# Shaping a nanobody interface against a KTSC domain protein

The target is a KTSC domain-containing protein from Capnocytophaga. Its binding site spans several strands and adjoining loops, with both hydrophobic and acidic side chains.

Target sequence: MNIKEINPNTVVVTTSYVTQNQHPIVSVFYDEDGDLQVFSQEGADMEKVQLITFQQILTIDPSLLTIGNLNKGEQFYRDSPKEQWRKK

Starting nanobody: QVQLVESGGGLVQAGGSLRLSCAASGSITNLPAPGWYRQAPGKQRELVATIQVNGEWNYADSVKGRFTISRDNAKNTVYLQMNSLKPEDTAVYYCRHYQAQGDPLIRYWGQGTQVTVSS

Predicted complex (target, then binder):
């Protein structure tokens, strides 16, 4: 499916590195239950994990839409916000 | 291996209350970002409430002011207090935890507990 078709209320797992410190998103995982995991280069850290909505994460970083098509179970990476997304 | 066991569901009349519990067992305790989800027949599973690691709470708009999530770290248990229940709250309620760190995080789900709210 195209990432822009994901329900705005979809759960996104991220960290305060992304939401508070504005660190760039470099990892996106679409899980088998239809939730997203989105992380900066630090990855997930026990004390930093946060749950927000897809609408909220798009407000933080609209460039997630450049992933285009993704299926459940797929993970995408990029080296920096200026690079193309690569499927892992 | 982590196991999650939900309890506290049942049949209740509209306006009533229930308290759900989610006990975690296994080698991992105090898992981050506990949450409650629910799934009604023929619908997708939806987020109900979460506790973030920093102690903030998020609630779905449909339950805000009526439901309260909390946890007891000593018992490794997460609770959902549901007040002013409505027939639209009828669903199977699941708890979810994430592992402490990683990319992607491993997800742990409970078996679910049925909540039925009659009019």
């Amino acid at each position: 499916m195209n990432i822009k078709e994901i329900n705005p209320n979809t759960v996104v797992v991220t960290t305060s590195y992304v939401t508070q410190n504005q660190h760039p998103i470099v990892s996106v995982f679409y899980d088998e239950d239809g939730d997203l995991q989105v992380f900066s280069q630090e990855g997930a850290d026990m004390e930093k994990v946060q749950l927000i909505t897809f609408q909220q994460i798009l407000t933080i970083d609209p460039s997630l839409l450049t992933i285009g098509n993704l299926n459940k179970g797929e993970q995408f990476y990029r080296d920096s916000p200026k690079e193309q997304w690569r499927k892992k | 291996q982590v196991q999650l066991v939900e309890s506290g569901g049942g049949l209740v009349q509209a306006g009533g209350s229930l308290r759900l519990s989610c006990a975690a067992s296994g080698s991992i305790t105090n898992l981050p970002a506990p949450g409650w989800y629910r799934q009604a027949p023929g619908k997708q599973r939806e987020l109900v409430a979460t506790i973030q690691v920093n102690g903030e709470w998020n609630y779905a708009d449909s339950v805000k002011g009526r439901f309260t999530i909390s946890r007891d770290n000593a018992k490794n248990t997460v609770y959902l207090q549901m007040n002013s229940l409505k027939p639209e709250d009828t669903a199977v309620y699941y708890c979810r935890h994430y592992q402490a760190q990683g990319d992607p995080l491993i997800r742990y789900w409970g078996q679910g507990t049925q909540v039925t709210v009659s009019s």

Numbering runs sequentially along each chain, without an antibody scheme. All structures and binding effects here are computed, not measured. Each design is compared with the working design, the best so far, whose substitutions carry forward.

## CDR3 and the target's strands

The complex bearing Y98N and A100V is predicted to be far looser than the starting one. Originally, binder Tyr98 rests against target Val13 and Leu51, while binder Ala100 shares a backbone hydrogen bond with target Met46. The variant cannot be placed reliably, so lost aromatic packing is only a possible cause.

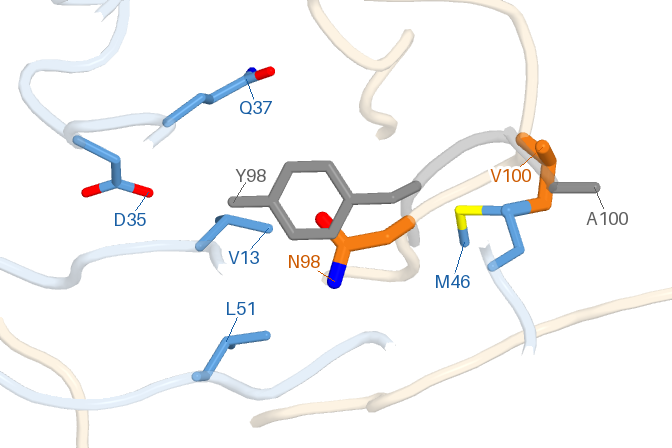
Y98N and A100V near target Val13, Met46 and Leu51, with old side chains gray, new ones orange and target residues blue. The close-ups each come from a single predicted structure, whose polar contacts are dashed; the text goes by what most predictions agree on, which may be fewer bonds.

With G102Q and P104S in place, predicted binding falls. Binder Gly102 only grazes the target, whereas Pro104 lies against target Phe29. Removing proline may loosen the loop, but no dependable pose emerges to support this.

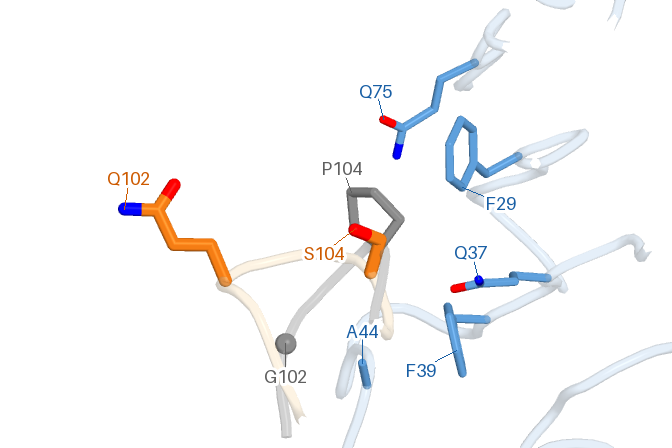
G102Q and P104S near target Phe29, Phe39 and Ala44.

Carrying T50V and G102L, the binder is expected to bind about as well as before. Valine, similar in shape to threonine, preserves CDR2's contact with target Leu51, and the new leucine merely brushes target Ala44. The working design is unchanged.

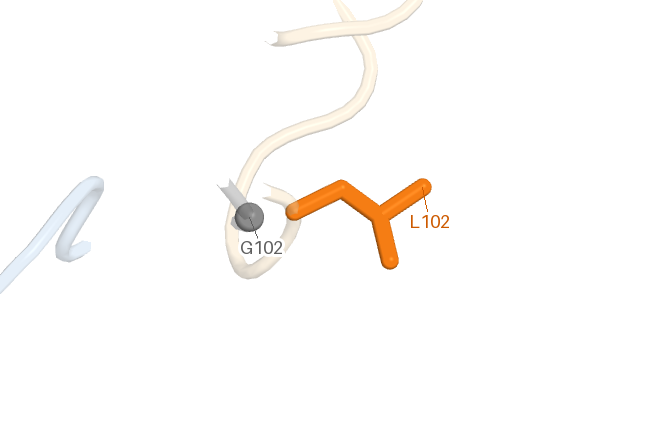
G102L, with no target residue close enough to be drawn.

## The interface from CDR1 to CDR3

The pair P32S and V53T greatly enhances predicted affinity and enters the working design. In CDR1, Pro32 hardly reaches the target, but Ser32 nestles against target Met46 and hydrogen-bonds to its backbone. In CDR2, Thr53 gives up valine's contacts with target Met46 and Glu47. Serine's ability to donate a hydrogen bond plausibly helps, although neither substitution is tested alone.

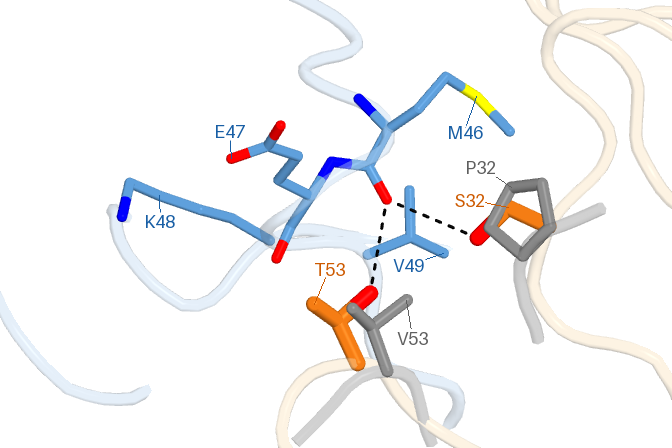
P32S and V53T near target Met46, Glu47 and Val49.

For Q52L with N58L, the computed outcome is negative. Binder Gln52 hydrogen-bonds to the backbone of target Leu51; leucine cannot, and leans on target Leu51 and Ile52 instead. Binder Leu58 adds contact with target Asn9, but the pose shifts and Ser32 leaves target Met46.

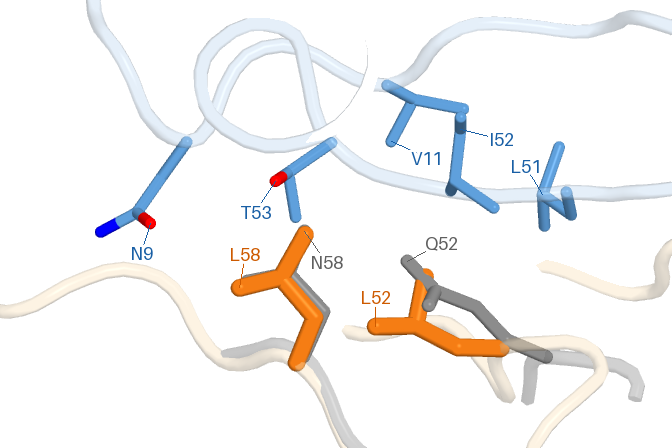
Q52L and N58L near target Asn9, Leu51 and Ile52, with the old binder laid onto the new pose.

The complex bearing L31I and R96W is predicted to be looser. Binder position 31 loses its faint contact with target Met46, and Trp96 settles against target Leu51, which arginine only skims. Losing a positive charge near the target's aspartates may outweigh this packing, and Ser32's hydrogen bond also disappears.

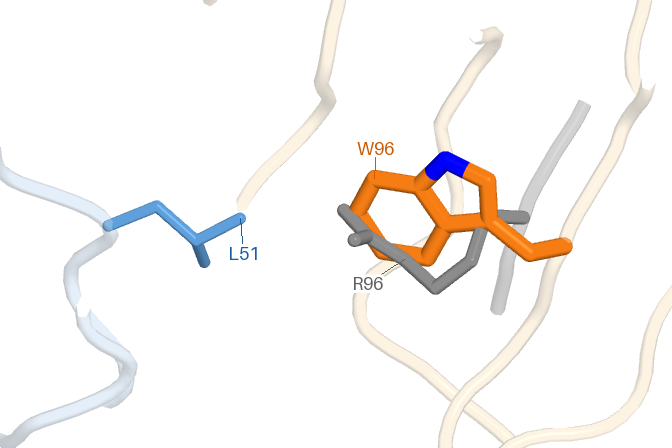
R96W beside target Leu51.

With Q52K and P104Q in place, predicted binding falls sharply. Binder Lys52 makes no lasting contact, forfeiting the bond to target Leu51. Binder Gln104 keeps contact with target Phe29 and hydrogen-bonds to target Gln75, but neighboring Asp103 loses its bond to target Ser27.

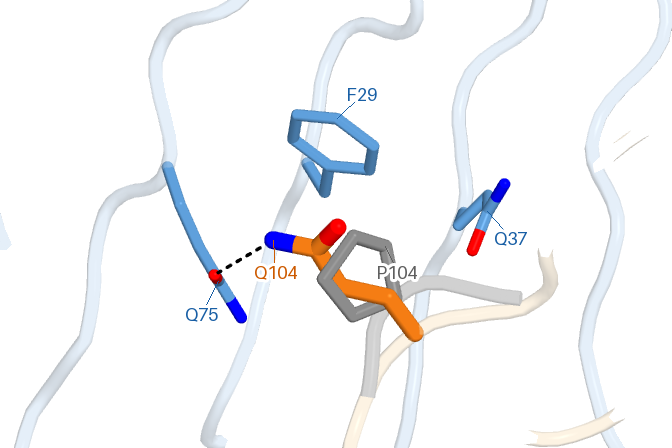
P104Q near target Phe29, Gln37 and Gln75.

Carrying Q52L and D103W, the binder is expected to bind far worse. Leu52 again accompanies a shifted pose. Binder Trp103 spreads over the target, including Phe29 and Phe39, but lacks aspartate's hydrogen bonds to target Ser27 and Gln75. Added surface apparently cannot replace these polar anchors.

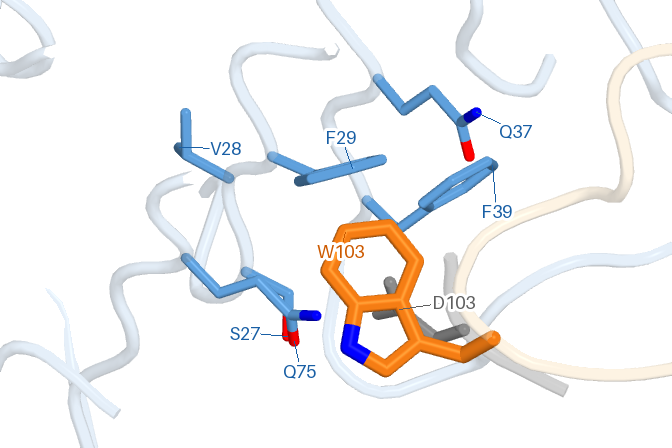
D103W near target Ser27, Phe29, Phe39 and Gln75.

The pair L31W and S32F greatly reduces predicted affinity. Binder Trp31 finds no stable partner. Phe32 covers target Met46 and Val49 but has no hydroxyl to bond with the backbone, suggesting that a small polar residue suits this spot better.

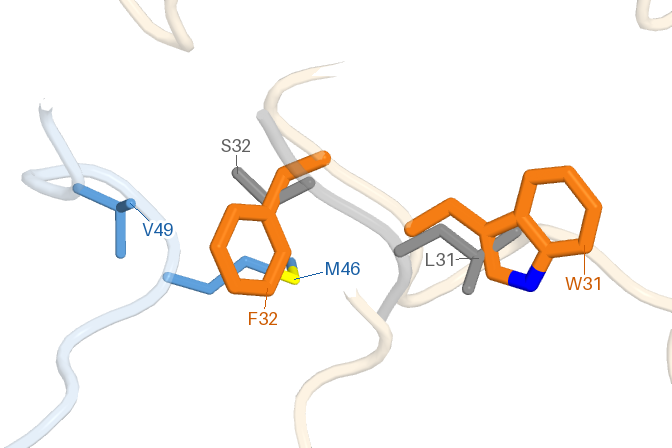
L31W and S32F near target Met46 and Val49.

## CDR3 between the acidic patch and the aromatic residues

For Y98H with R107Y, the computed outcome is strongly negative. Binder His98 touches target Leu51 instead of Val13. Binder Tyr107 hydrogen-bonds to target Asp31 and Asp35, replacing arginine's salt bridges to Asp31 and Asp33. Either the smaller ring at 98 or the bulky neutral ring at 107 could be responsible.

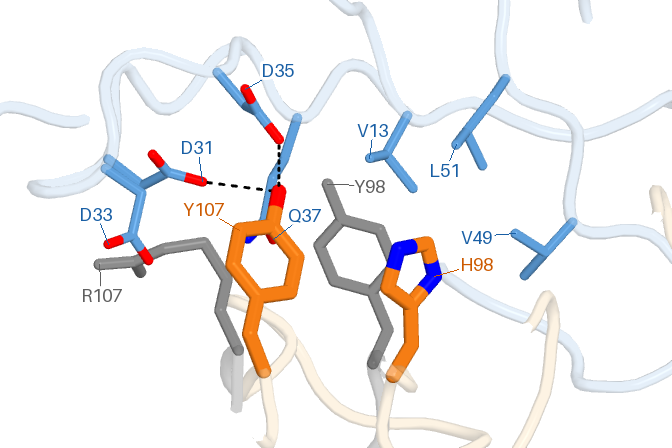
Y98H and R107Y near target Val13, Asp31, Asp33, Asp35 and Leu51.

The complex bearing Y98H and D103N is predicted to be looser. Binder His98 again leaves target Val13, while the uncharged Asn103 keeps the hydrogen bond to target Ser27 but loses the one to Gln75. The repeated decline casts suspicion on histidine without isolating it.

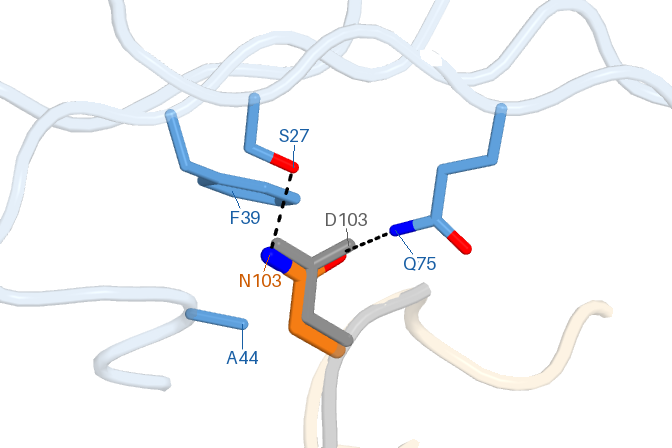
D103N near target Ser27, Phe39 and Gln75.

With E56D and Y98R in place, predicted binding falls steeply. Binder Glu56 has no persistent contact to lose, which points toward the removal of Tyr98 from target Val13. The variant's placement is too uncertain to confirm this.

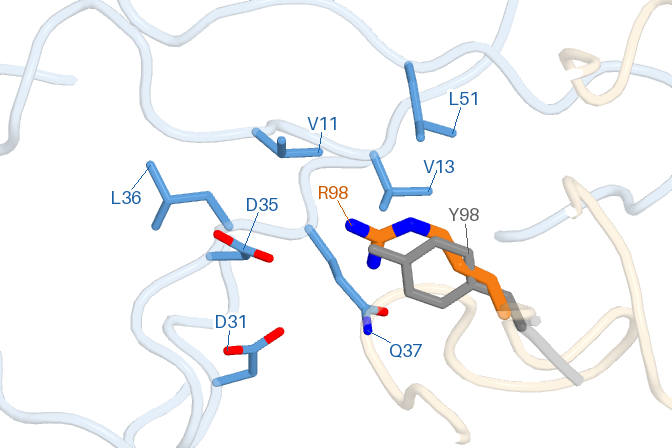
Y98R near target Val13, Asp35 and Leu51, with the variant laid onto the earlier design's pose.

Carrying A100S and P104Y, the binder is expected to bind much worse. Both new residues keep their predecessors' partners, target Met46 and Phe29 respectively. Binder Asp103, however, loses target Ser27 and Phe39, perhaps because tyrosine cannot hold the loop as proline does.

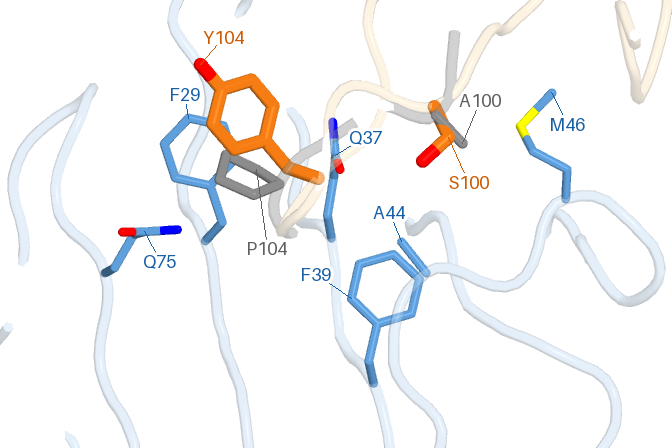
A100S and P104Y near target Phe29, Phe39 and Met46.

The pair G102A and P104F greatly reduces predicted affinity. Binder Ala102 loses glycine's slight contact with target Ala44. Phe104 reaches beyond target Phe29 to Phe39 and Tyr77, yet binder Asp103 loses its hydrogen bonds to target Ser27 and Gln75. Again, a larger residue at 104 seems to unseat its neighbor.

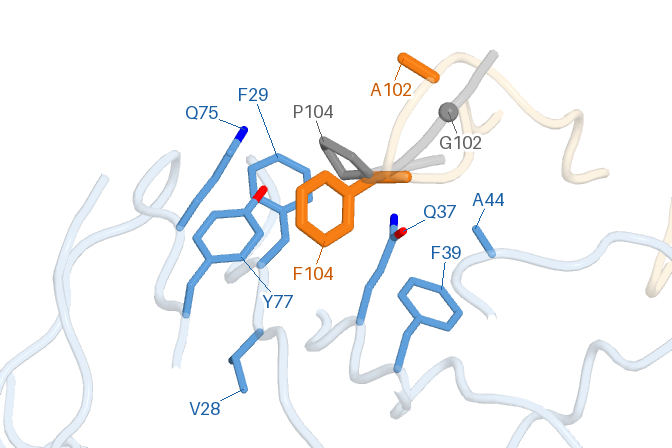
G102A and P104F near target Phe29, Phe39, Gln75 and Tyr77.

For D103E with R107S, the computed outcome is positive, and both join the working design. The longer Glu103 retains target Ser27 and Phe39, trading the bond to Gln75 for one to the backbone of Ala44. Ser107 gives up arginine's salt bridges, but binder Arg96 now pairs with target Asp31 and Asp33. Either rearrangement could supply the gain.

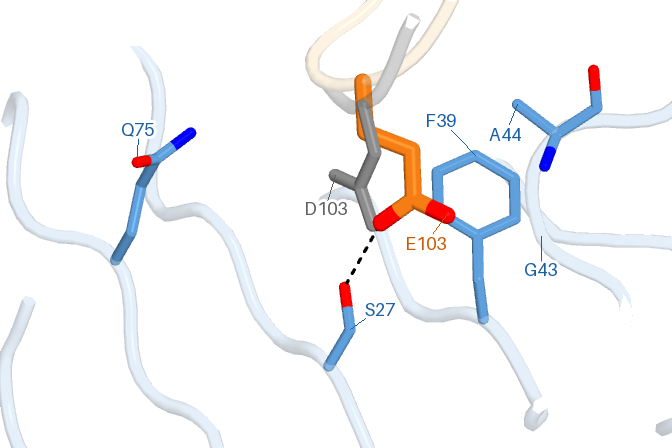
D103E near target Ser27, Phe39, Ala44 and Gln75.

The complex bearing Y98R and E103D is predicted to be far looser. Binder Arg98 still touches target Val13 and Leu51 and adds a salt bridge to target Asp35, while framework Arg45 loses its own bridge there, suggesting competition. Binder Asp103 regains target Gln75 but no longer reaches Ala44.

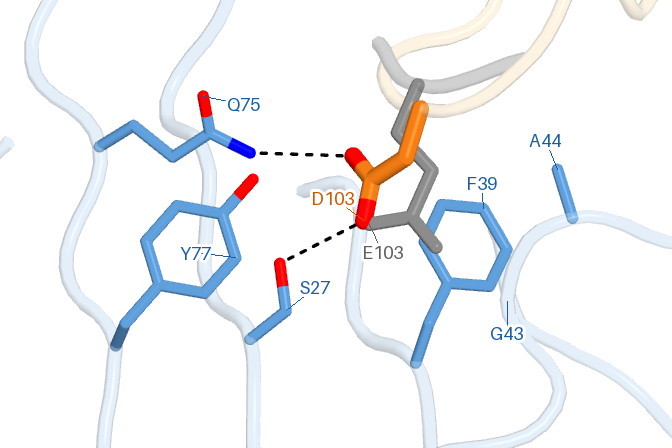
E103D near target Ser27, Phe39, Ala44 and Gln75.

## CDR2 and CDR3 around target Leu51

With Q52L and Y98Q in place, predicted binding drops sharply. Binder Leu52 once more exchanges the backbone hydrogen bond for hydrophobic contact, and the pose shifts. Binder Gln98 scarcely reaches target Val13 and leaves Leu51, so both substitutions remove interactions with the same target residue.

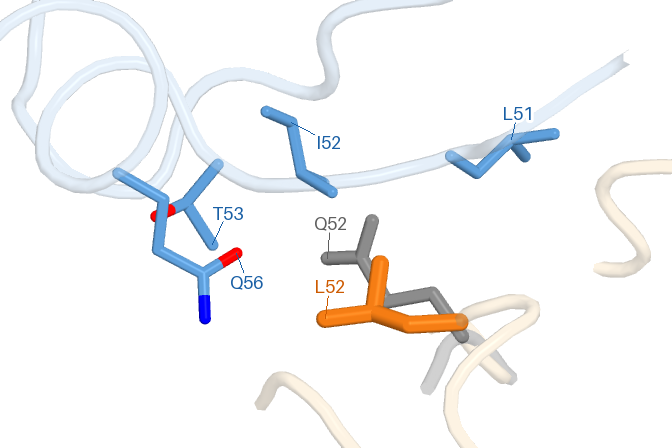
Q52L near target Leu51 and Ile52, with the old binder laid onto the new pose.

## What the target favors

The best design carries P32S, V53T, D103E and R107S, and is predicted to bind far better than the starting nanobody, with a confidently modelled interface.

Final sequence: QVQLVESGGGLVQAGGSLRLSCAASGSITNLSAPGWYRQAPGKQRELVATIQTNGEWNYADSVKGRFTISRDNAKNTVYLQMNSLKPEDTAVYYCRHYQAQGEPLISYWGQGTQVTVSS

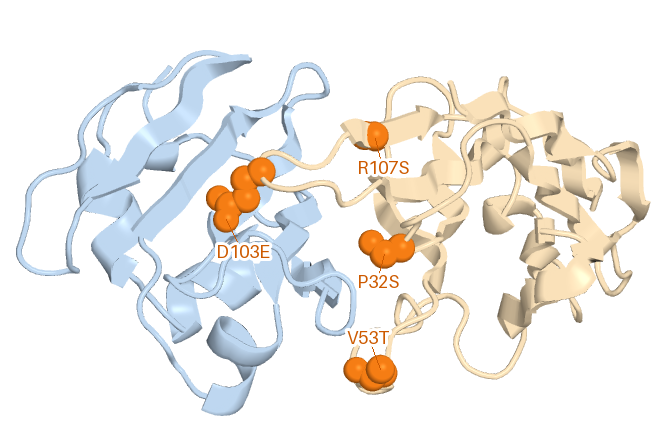
The final complex, with the target pale blue, the binder pale orange and side chains that differ from the start as orange spheres.

Because substitutions come in pairs, individual preferences remain inferences. The predictions favor binder Tyr98 over target Val13 and Leu51, and Gln52 bonded to the backbone of target Leu51. They favor a small residue at binder position 32 beside target Met46, although serine's hydrogen bond is absent from the final model.

At the tip of CDR3, the favored arrangement is Glu103 reaching target Ser27 and Ala44, Pro104 against target Phe29, and Leu105 against target Phe39. The acidic patch of target Asp31, Asp33 and Asp35 is met by binder Arg96 and Arg45, allowing a small serine at 107.

The predictions argue against replacing binder Gln52, Tyr98 or Pro104, and against large aromatic residues at 32 or 103. On this target, extra packing repeatedly fails to make up for a lost hydrogen bond.